Client: Which surface of the target does this nanobody cover?

The target is thioredoxin from Enterobacterales: MNKIIELTDQNFEEQVLNSKSFFLVDFWAQWCNPCKILAPILEEISKEYSNKVIVGKLNIEENPNTAPVYSIRSIPTLLLFNNSEVLATKVGAVSKLELKEFLDENIN

The starting binder is: QLQLVESGGGLVQAGGSMRLSCAASRNIIGYAMGWHRQAPGKQRELVAKILSGYTEYADSVKGRFTISRDNTKNTVYLQMNSLKVEDTAVYYCAANSIKDGRTYWGQGTQVTVSS

Folding the sequences together gives this model.
């Protein structure tokens, strides 16, 4: 069973940028109520897409360096990475169906 | 620790083109790379930034300047087209580190646009 990776400023390069897999990154914070709505959806998606995408979460309060370099202006924000590049972006909490459509559209 | 060296500056006529290069002393994949400029008597300003395929530009250069990078050479470029006298400045390469949150700066290269 695949699990959601805890991302930090220290491991982001190794885990995400050097990854050979599609990588979905959720930028979140504890004060963010829409992030709480998204969290269980991400858990479901990580299981259903375990062979297609790695899912990780990065707490922007605990890891202040990563979000600014990607110009993240609101949370939750999802970035889909492939080959060290951002392939697609989704801003705001989304339904499970919307997230599946987003992933299916960008992952062949 | 990270060292940045700019090159490619010089004198150019208005309407002309110039390409600046910034060579990094090591791998730049974990850095947001950018170009800033400082005209005499003015504050340093962001010109362009590139990270993981995203680019951002100052409004004053949008459509005329293009930032790009070559990770195999650890080099970032600024292609400047349709140059104007007001583009005259010292251009600095910058790198923002994800790991340590620090900004590393080059020493700058002069660009002078004559009418």
């Amino acid at each position: 069973m695949n699990k959601i990776i805890e991302l930090t400023d220290q491991n982001f390069e190794e885990q995400v940028l050097n990854s050979k897999s599609f990588f979905l990154v959720d930028f979140w914070a504890q004060w963010c109520n829409p992030c709480k709505i998204l969290a269980p959806i991400l858990e479901e998606i990580s299981k259903e897409y375990s062979n297609k995408v790695i899912v990780g979460k990065l707490n922007i309060e605990e890891n202040p360096n990563t979000a600014p370099v990607y110009s993240i202006r609101s949370i939750p924000t999802l970035l889909l990475f492939n080959n060290s590049e951002v392939l697609a972006t989704k801003v705001g909490a989304v339904s499970k169906l919307e997230l599946k459509e987003f992933l299916d559209e960008n992952i062949n | 620790q990270l060292q940045l060296v700019e090159s490619g500056g010089g004198l150019v006529q208005a309407g002309g083109s110039m390409r600046l290069s910034c060579a990094a002393s090591r791998n730049i994949i974990g850095y947001a790379m950018g170009w800033h400029r400082q005209a005499p008597g003015k504050q340093r300003e962001l010109v362009a930034k590139i990270l993981s395929g995203y680019t951002e530009y100052a409004d004053s250069v949008k459509g005329r300047f293009t930032i790009s990078r070559d990770n195999t050479k650890n080099t970032v470029y600024l292609q400047m087209n349709s140059l104007k006298v007001e583009d005259t400045a010292v251009y600095y390469c910058a790198a923002n580190s994800i790991k340590d949150g620090r900004t590393y700066w080059g020493q700058g290269t002069q660009v002078t646009v004559s009418s």

Consultant: It covers a patch where the target's nonpolar L17, V69 and Y70 lie among acidic D9, E13 and E85 and polar N65, S71 and S84. Numbering is sequential along each chain, with no antibody scheme. All structures and outcomes here are computed, not measured.

Client: Rate I29T+I98M as a first round. Binder I29, in CDR1, touches target E13, L17 and S84. I98, in CDR3, touches target D9, F12, T66 and V69, and its backbone hydrogen-bonds to N65.

Consultant: Very harmful, by prediction. No reliable binding pose emerges. Both isoleucines may supply important packing, but their effects can't be separated.

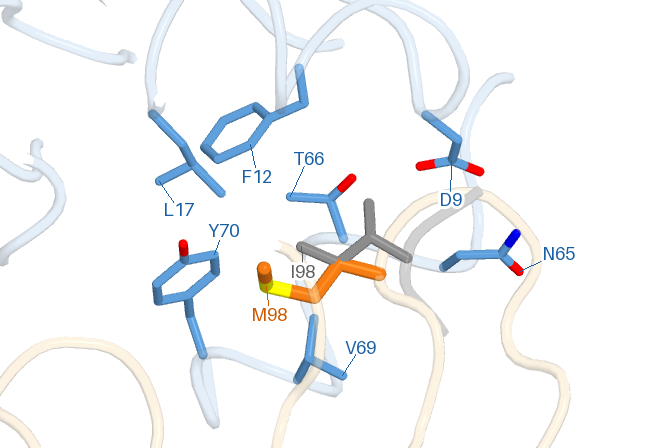
I98M near target D9, F12, T66 and V69, with the old side chain gray, the new one orange and target residues blue. Here and below, any dashes link polar atoms that lie close in one sampled model; the text counts only contacts that most of the models share.

Client: Is K49N a good or bad idea for binding? This CDR2 lysine hydrogen-bonds to target S71.

Consultant: Bad idea; predicted binding drops sharply. The binder has no dependable placement, perhaps because asparagine lacks lysine's reach and charge.

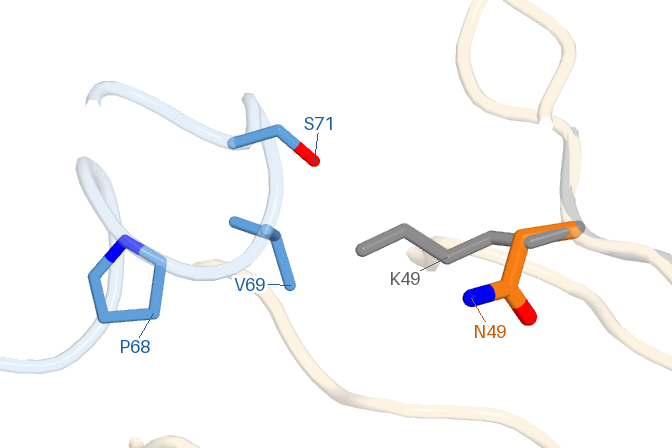
K49N beside target P68, V69 and S71.

Client: Would A32V tighten or loosen the grip? This CDR1 alanine rests against target V69.

Consultant: Tighten it, the predictions say, so this becomes the working design. Valine still meets V69 and probably fills the space better, although binder I98 loses contact with target D9, F12 and V69.

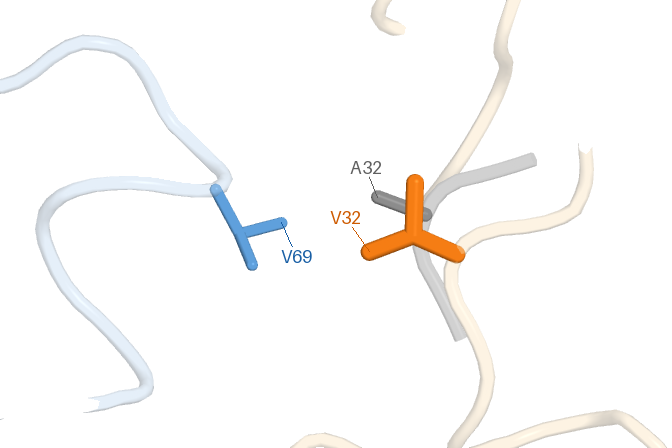
A32V beside target V69.

Client: Rate I29H+G53K on that background. I29 has been lying against target E13, L17 and S84, while G53, in CDR2, grazes target E85.

Consultant: Beneficial, by prediction, and both carry forward. H29 only brushes E13, while K53 lies against S84 and E85, plausibly suiting the latter's negative charge. Binder G30 gains a backbone hydrogen bond to target E13, and K49 bonds to the target backbone at P68 and V69, though binder L51 and S52 lose target Y70. This round can't credit either substitution alone.

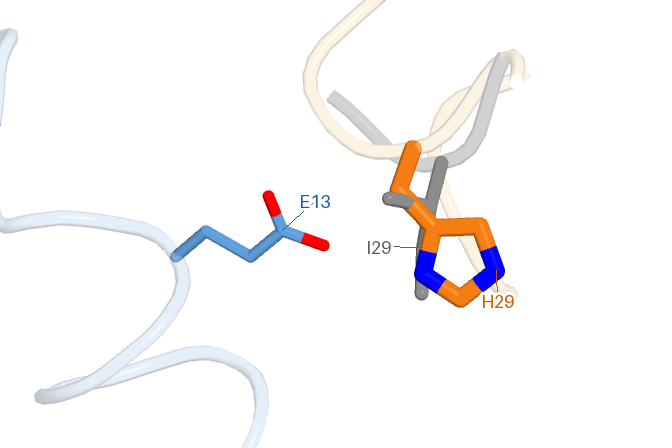
I29H beside target E13.

Client: H29N+S52T+I98T: good idea or bad? H29 brushes target E13, and S52, in CDR2, hydrogen-bonds to target S84. I98 now touches target D9, N65 and V69, with its backbone bonded to N65.

Consultant: Bad idea; expected affinity falls steeply. N29 has no stable contact, T52 touches S84 without the hydrogen bond, and T98 keeps only its backbone bond. Binder G30 also loses its bond. Lost nonpolar packing at 98 is one possible cause among several.

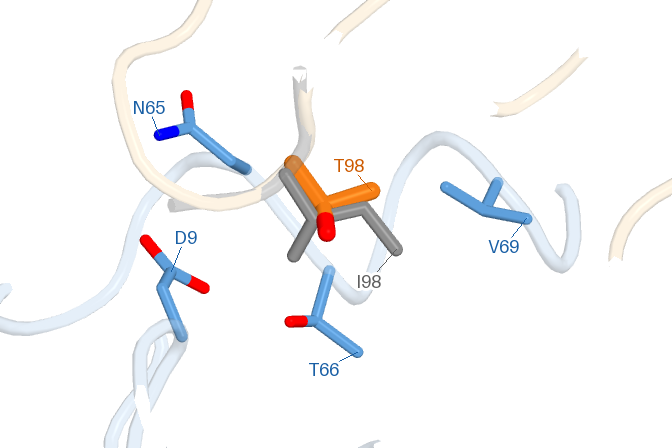
I98T near target D9, N65, T66 and V69.

Client: Would E56D tighten or loosen things? This CDR2 glutamate hydrogen-bonds to target S71.

Consultant: Loosen them, as modelled. Aspartate keeps the charge but hardly reaches S71, suggesting that side-chain length matters here.

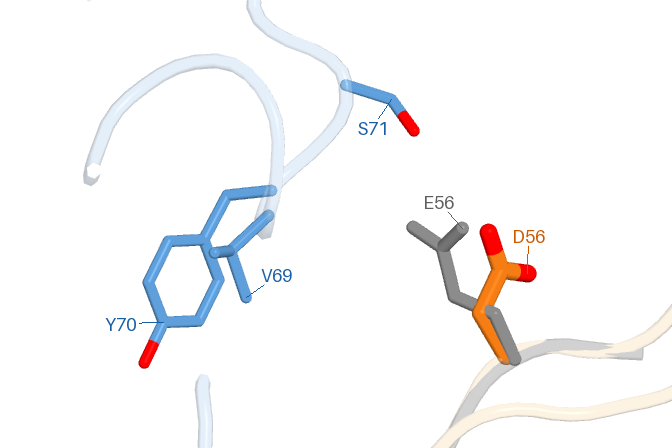
E56D near target V69, Y70 and S71.

Client: Rate H29K+I98S+K99L. H29 skims target E13, and I98 holds target D9, N65 and V69. K99, in CDR3, touches target Q10 and bonds to it through the backbone.

Consultant: Predicted to be very harmful. No credible complex forms, so the contacts can't explain it. Losing bulk at 98 or positive charge at 99 could contribute.

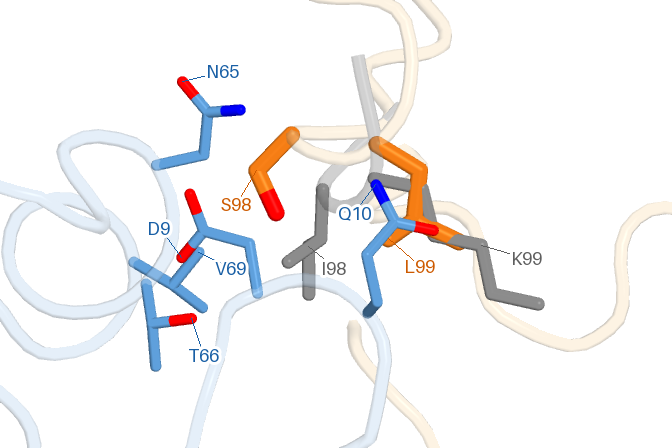
I98S+K99L near target D9, Q10, N65 and V69.

Client: Is G30A+S52K+K99R a good or bad idea? The backbones of G30, in CDR1, and K99 bond to target E13 and Q10 respectively, and S52 bonds to target S84.

Consultant: Good idea; computed affinity rises, and all three join the working design. K52 lies along target E13, L17 and S84, and both K52 and R99 form salt bridges with E13. R99 keeps the Q10 bond, A30 only grazes E13, and binder L51 loses target V69. Charge pairing probably outweighs those losses, though no substitution is isolated.

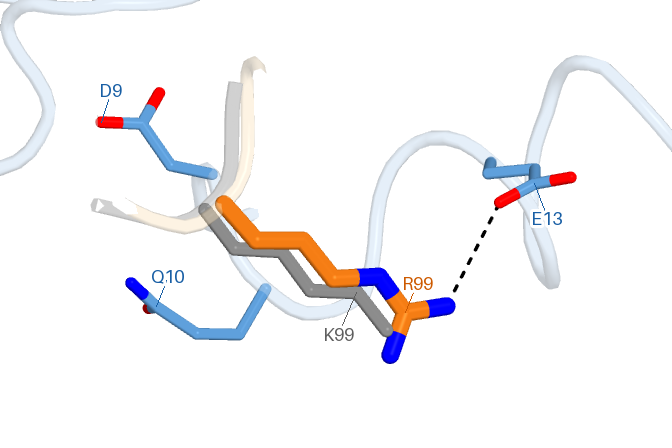
K99R near target D9, Q10 and E13.

Client: Would K52I+I98D+R99Q tighten or loosen the grip? K52 and R99 pair with target E13, while I98 touches target D9, N65, T66 and V69.

Consultant: Loosen it greatly, by prediction, leaving no trustworthy pose. Removing two positive charges and adding a negative one likely suits this acidic surface poorly.

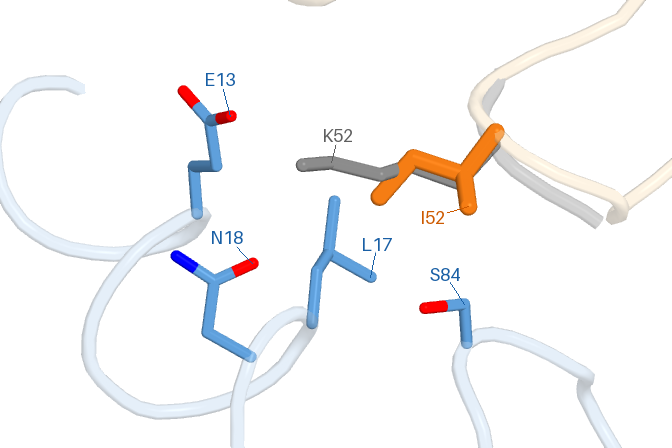
K52I near target E13, L17, N18 and S84.

Client: Rate K52H+Y54F. K52 meets target E13, L17 and S84, and Y54, in CDR2, sits against target Y70 and V86.

Consultant: Harmful, as computed. H52 keeps those neighbours but trades the E13 salt bridge for a hydrogen bond, which may be the cost. F54 adds contact with target V69, while binder K49 stops packing there.

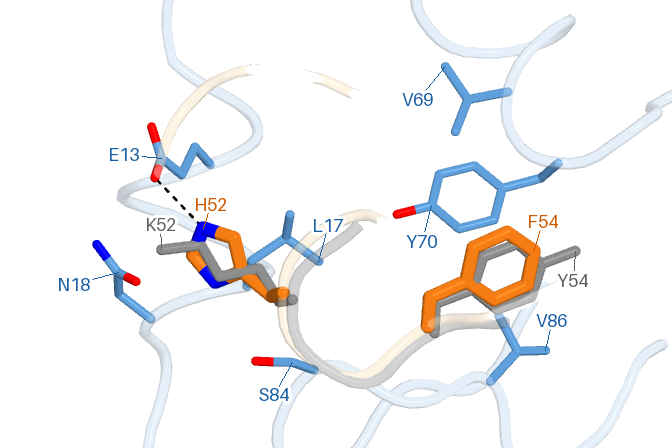
K52H+Y54F near target E13, L17, Y70 and V86.

Client: And Y54F alone, at that contact with target Y70 and V86: good or bad?

Consultant: Neither, really. Predicted binding holds about steady, and the working design keeps tyrosine. The ring retains both partners and again gains target V69 as binder K49 loses its packing there. The hydroxyl seems dispensable, pointing to K52H as the previous round's problem.

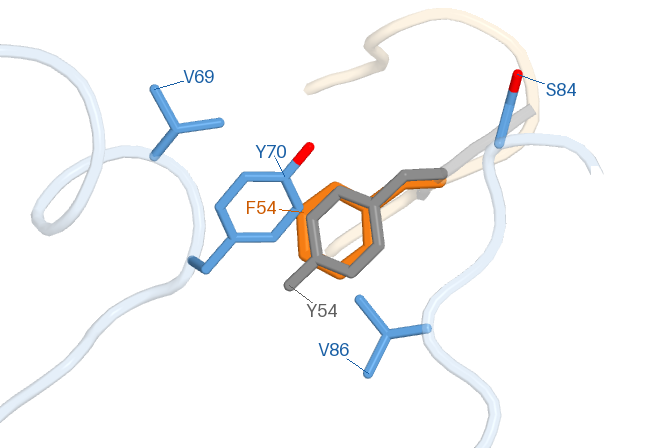
Y54F near target V69, Y70, S84 and V86.

Client: Would Y54W+I98N+R99Y tighten or loosen the hold? Y54 meets target Y70 and V86, and I98 touches target D9, N65, T66 and V69. R99 bonds to target Q10 and pairs with E13.

Consultant: Loosen it severely, in the predictions. Without a convincing pose there are no new contacts to read. A bulkier ring at 54, a polar residue at 98 or the lost charge at 99 could each be responsible.

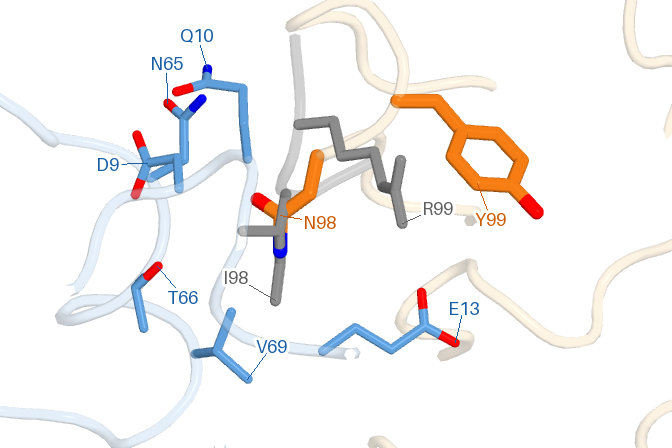
I98N+R99Y near target D9, Q10, E13, N65 and V69.

Client: Rate the reversion K53G. K53 rests on target S84 and E85.

Consultant: Harmful to modelled binding. Glycine scarcely reaches either residue, which suggests the lysine side chain contributes in its own right.

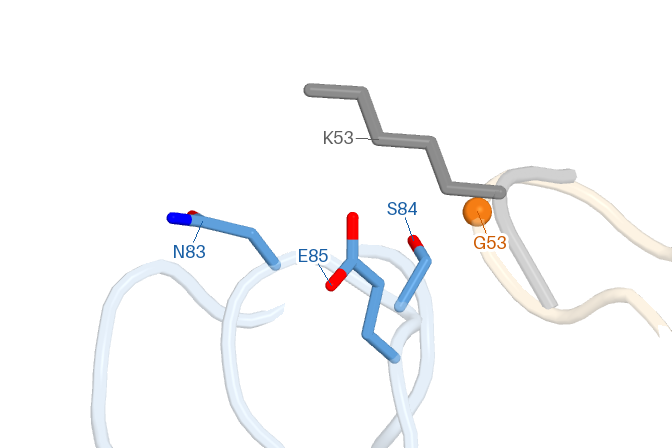
K53G near target N83, S84 and E85.

Client: K53R, at that same contact with target S84 and E85: good idea or bad?

Consultant: Good idea; predicted affinity rises, and it enters the working design. Arginine keeps both neighbours, reaches target N83 and forms a salt bridge with E85, though binder K49 stops packing against target V69. Its longer side chain and broad charged tip probably meet the glutamate more easily than lysine does.

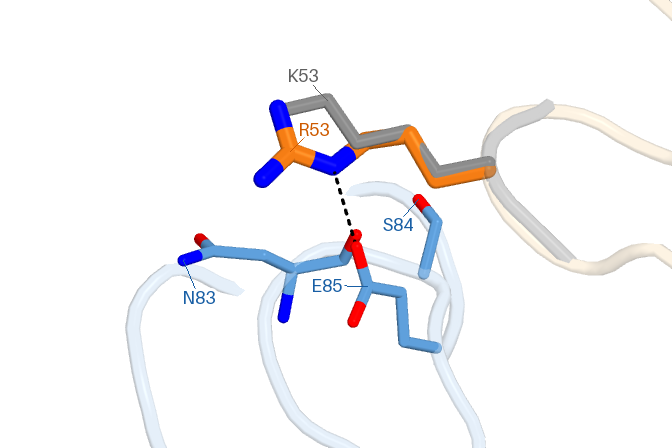
K53R near target N83, S84 and E85.

Client: Would K49N+R99Q+G101D tighten or loosen the grip? K49 bonds to the target backbone at P68 and V69. R99 now shows just its backbone bond to target Q10, and G101, in CDR3, skims target N65.

Consultant: Loosen it drastically, as computed, with no settled pose. K49N was damaging alone in an earlier design and may be enough here, although the other two substitutions also make the binder more negative against an acidic surface.

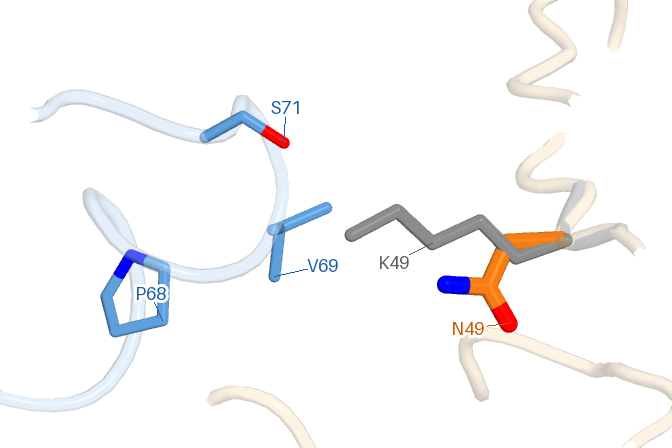
K49N near target P68, V69 and S71.

Client: Rate Y54F+I98L. Y54 touches target Y70 and V86 and shares a backbone hydrogen bond with S84. I98 lies against target N65 and V69, with its backbone bonded to N65.

Consultant: Harmful, by prediction. F54 adds target V69 but lacks the S84 bond, and L98 keeps its backbone bond without the packing. Binder K52 gains a hydrogen bond to target N18. Since Y54F was about neutral earlier, leucine is the likelier cause: it matches isoleucine in size but branches differently.

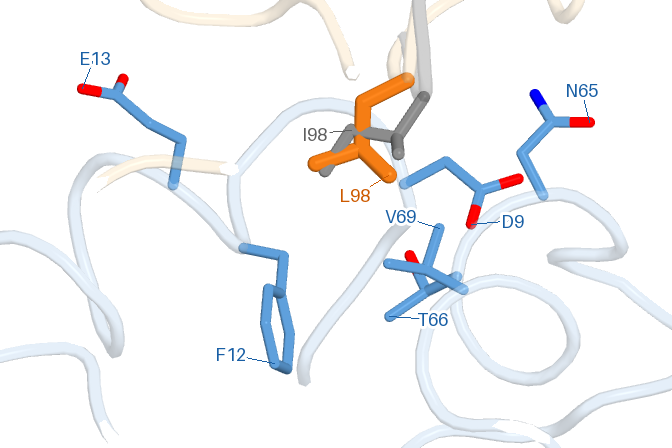
I98L near target D9, N65, T66 and V69.

Client: Is E56S+R99E a good or bad idea? E56 hydrogen-bonds to target S71, and the backbone of R99 to target Q10.

Consultant: Bad idea; expected binding plunges, and the binder can't be placed reliably. Serine is probably too short for S71, and glutamate at 99 may be repelled by target D9 and E13. Either could dominate.

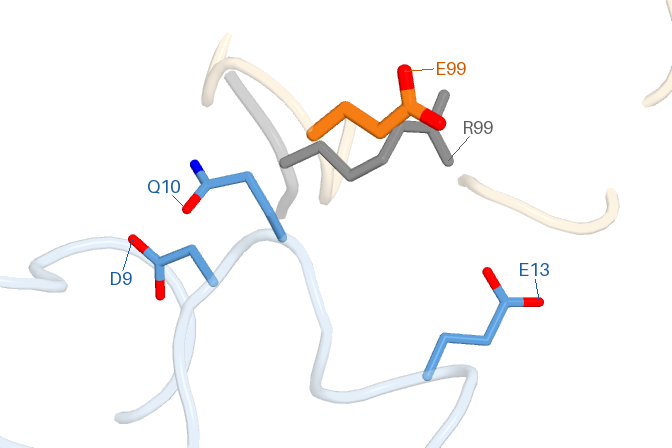
R99E near target D9, Q10 and E13.

Client: Would G101L tighten or loosen the hold? That glycine only brushes target N65.

Consultant: Loosen it greatly, as modelled. Leucine lies against N65, and binder K52 gains a bond to target N18, so the contacts don't explain the loss. The loop may need glycine's small size or backbone freedom.

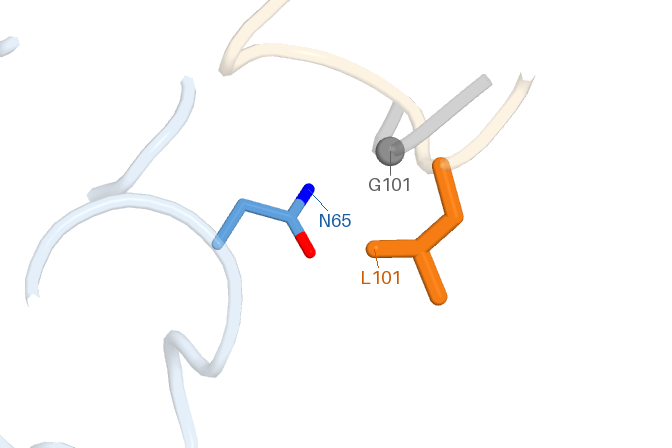
G101L beside target N65.

Client: Which design comes out best overall?

Consultant: The working design reached with K53R, which carries I29H+G30A+A32V+S52K+G53R+K99R relative to the start. It is predicted to bind far better, with a confidently modelled interface.

Its sequence is: QLQLVESGGGLVQAGGSMRLSCAASRNIHAYVMGWHRQAPGKQRELVAKILKRYTEYADSVKGRFTISRDNTKNTVYLQMNSLKVEDTAVYYCAANSIRDGRTYWGQGTQVTVSS

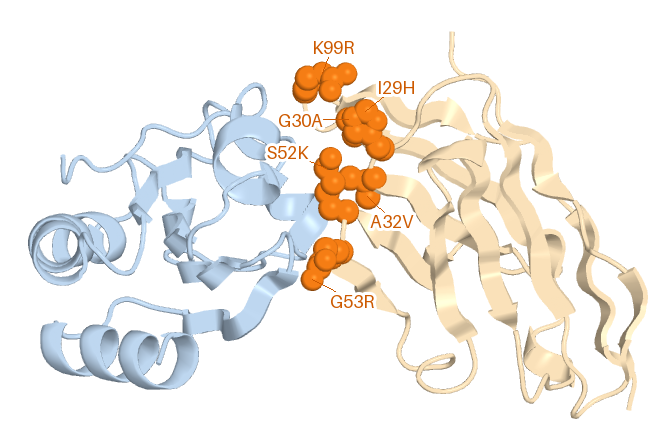
The whole final complex, with the target pale blue, the binder pale orange and side chains that differ from the start as orange spheres.

Client: So what does this target want from a binder?

Consultant: The predictions favor long, positively charged side chains facing its glutamates: binder K52 at target E13, and R53 at target E85. Arginine also seems to suit position 99, near target Q10 and E13, though it is never changed alone. For the nonpolar patch they favor binder V32 and I98 against target V69, L51 against target L17, and tyrosine or phenylalanine at 54 against target Y70 and V86. The polar contacts appear to need reach, with binder K49 bonding to the target backbone at P68 and V69, and E56 to target S71.

On the binder, they argue against shortening 49 or 56, removing positive charge at 52, 53 or 99, and putting bulk at 101. Every variant that replaces I98 also fares worse, although always alongside other substitutions, so keeping isoleucine there is the safer choice.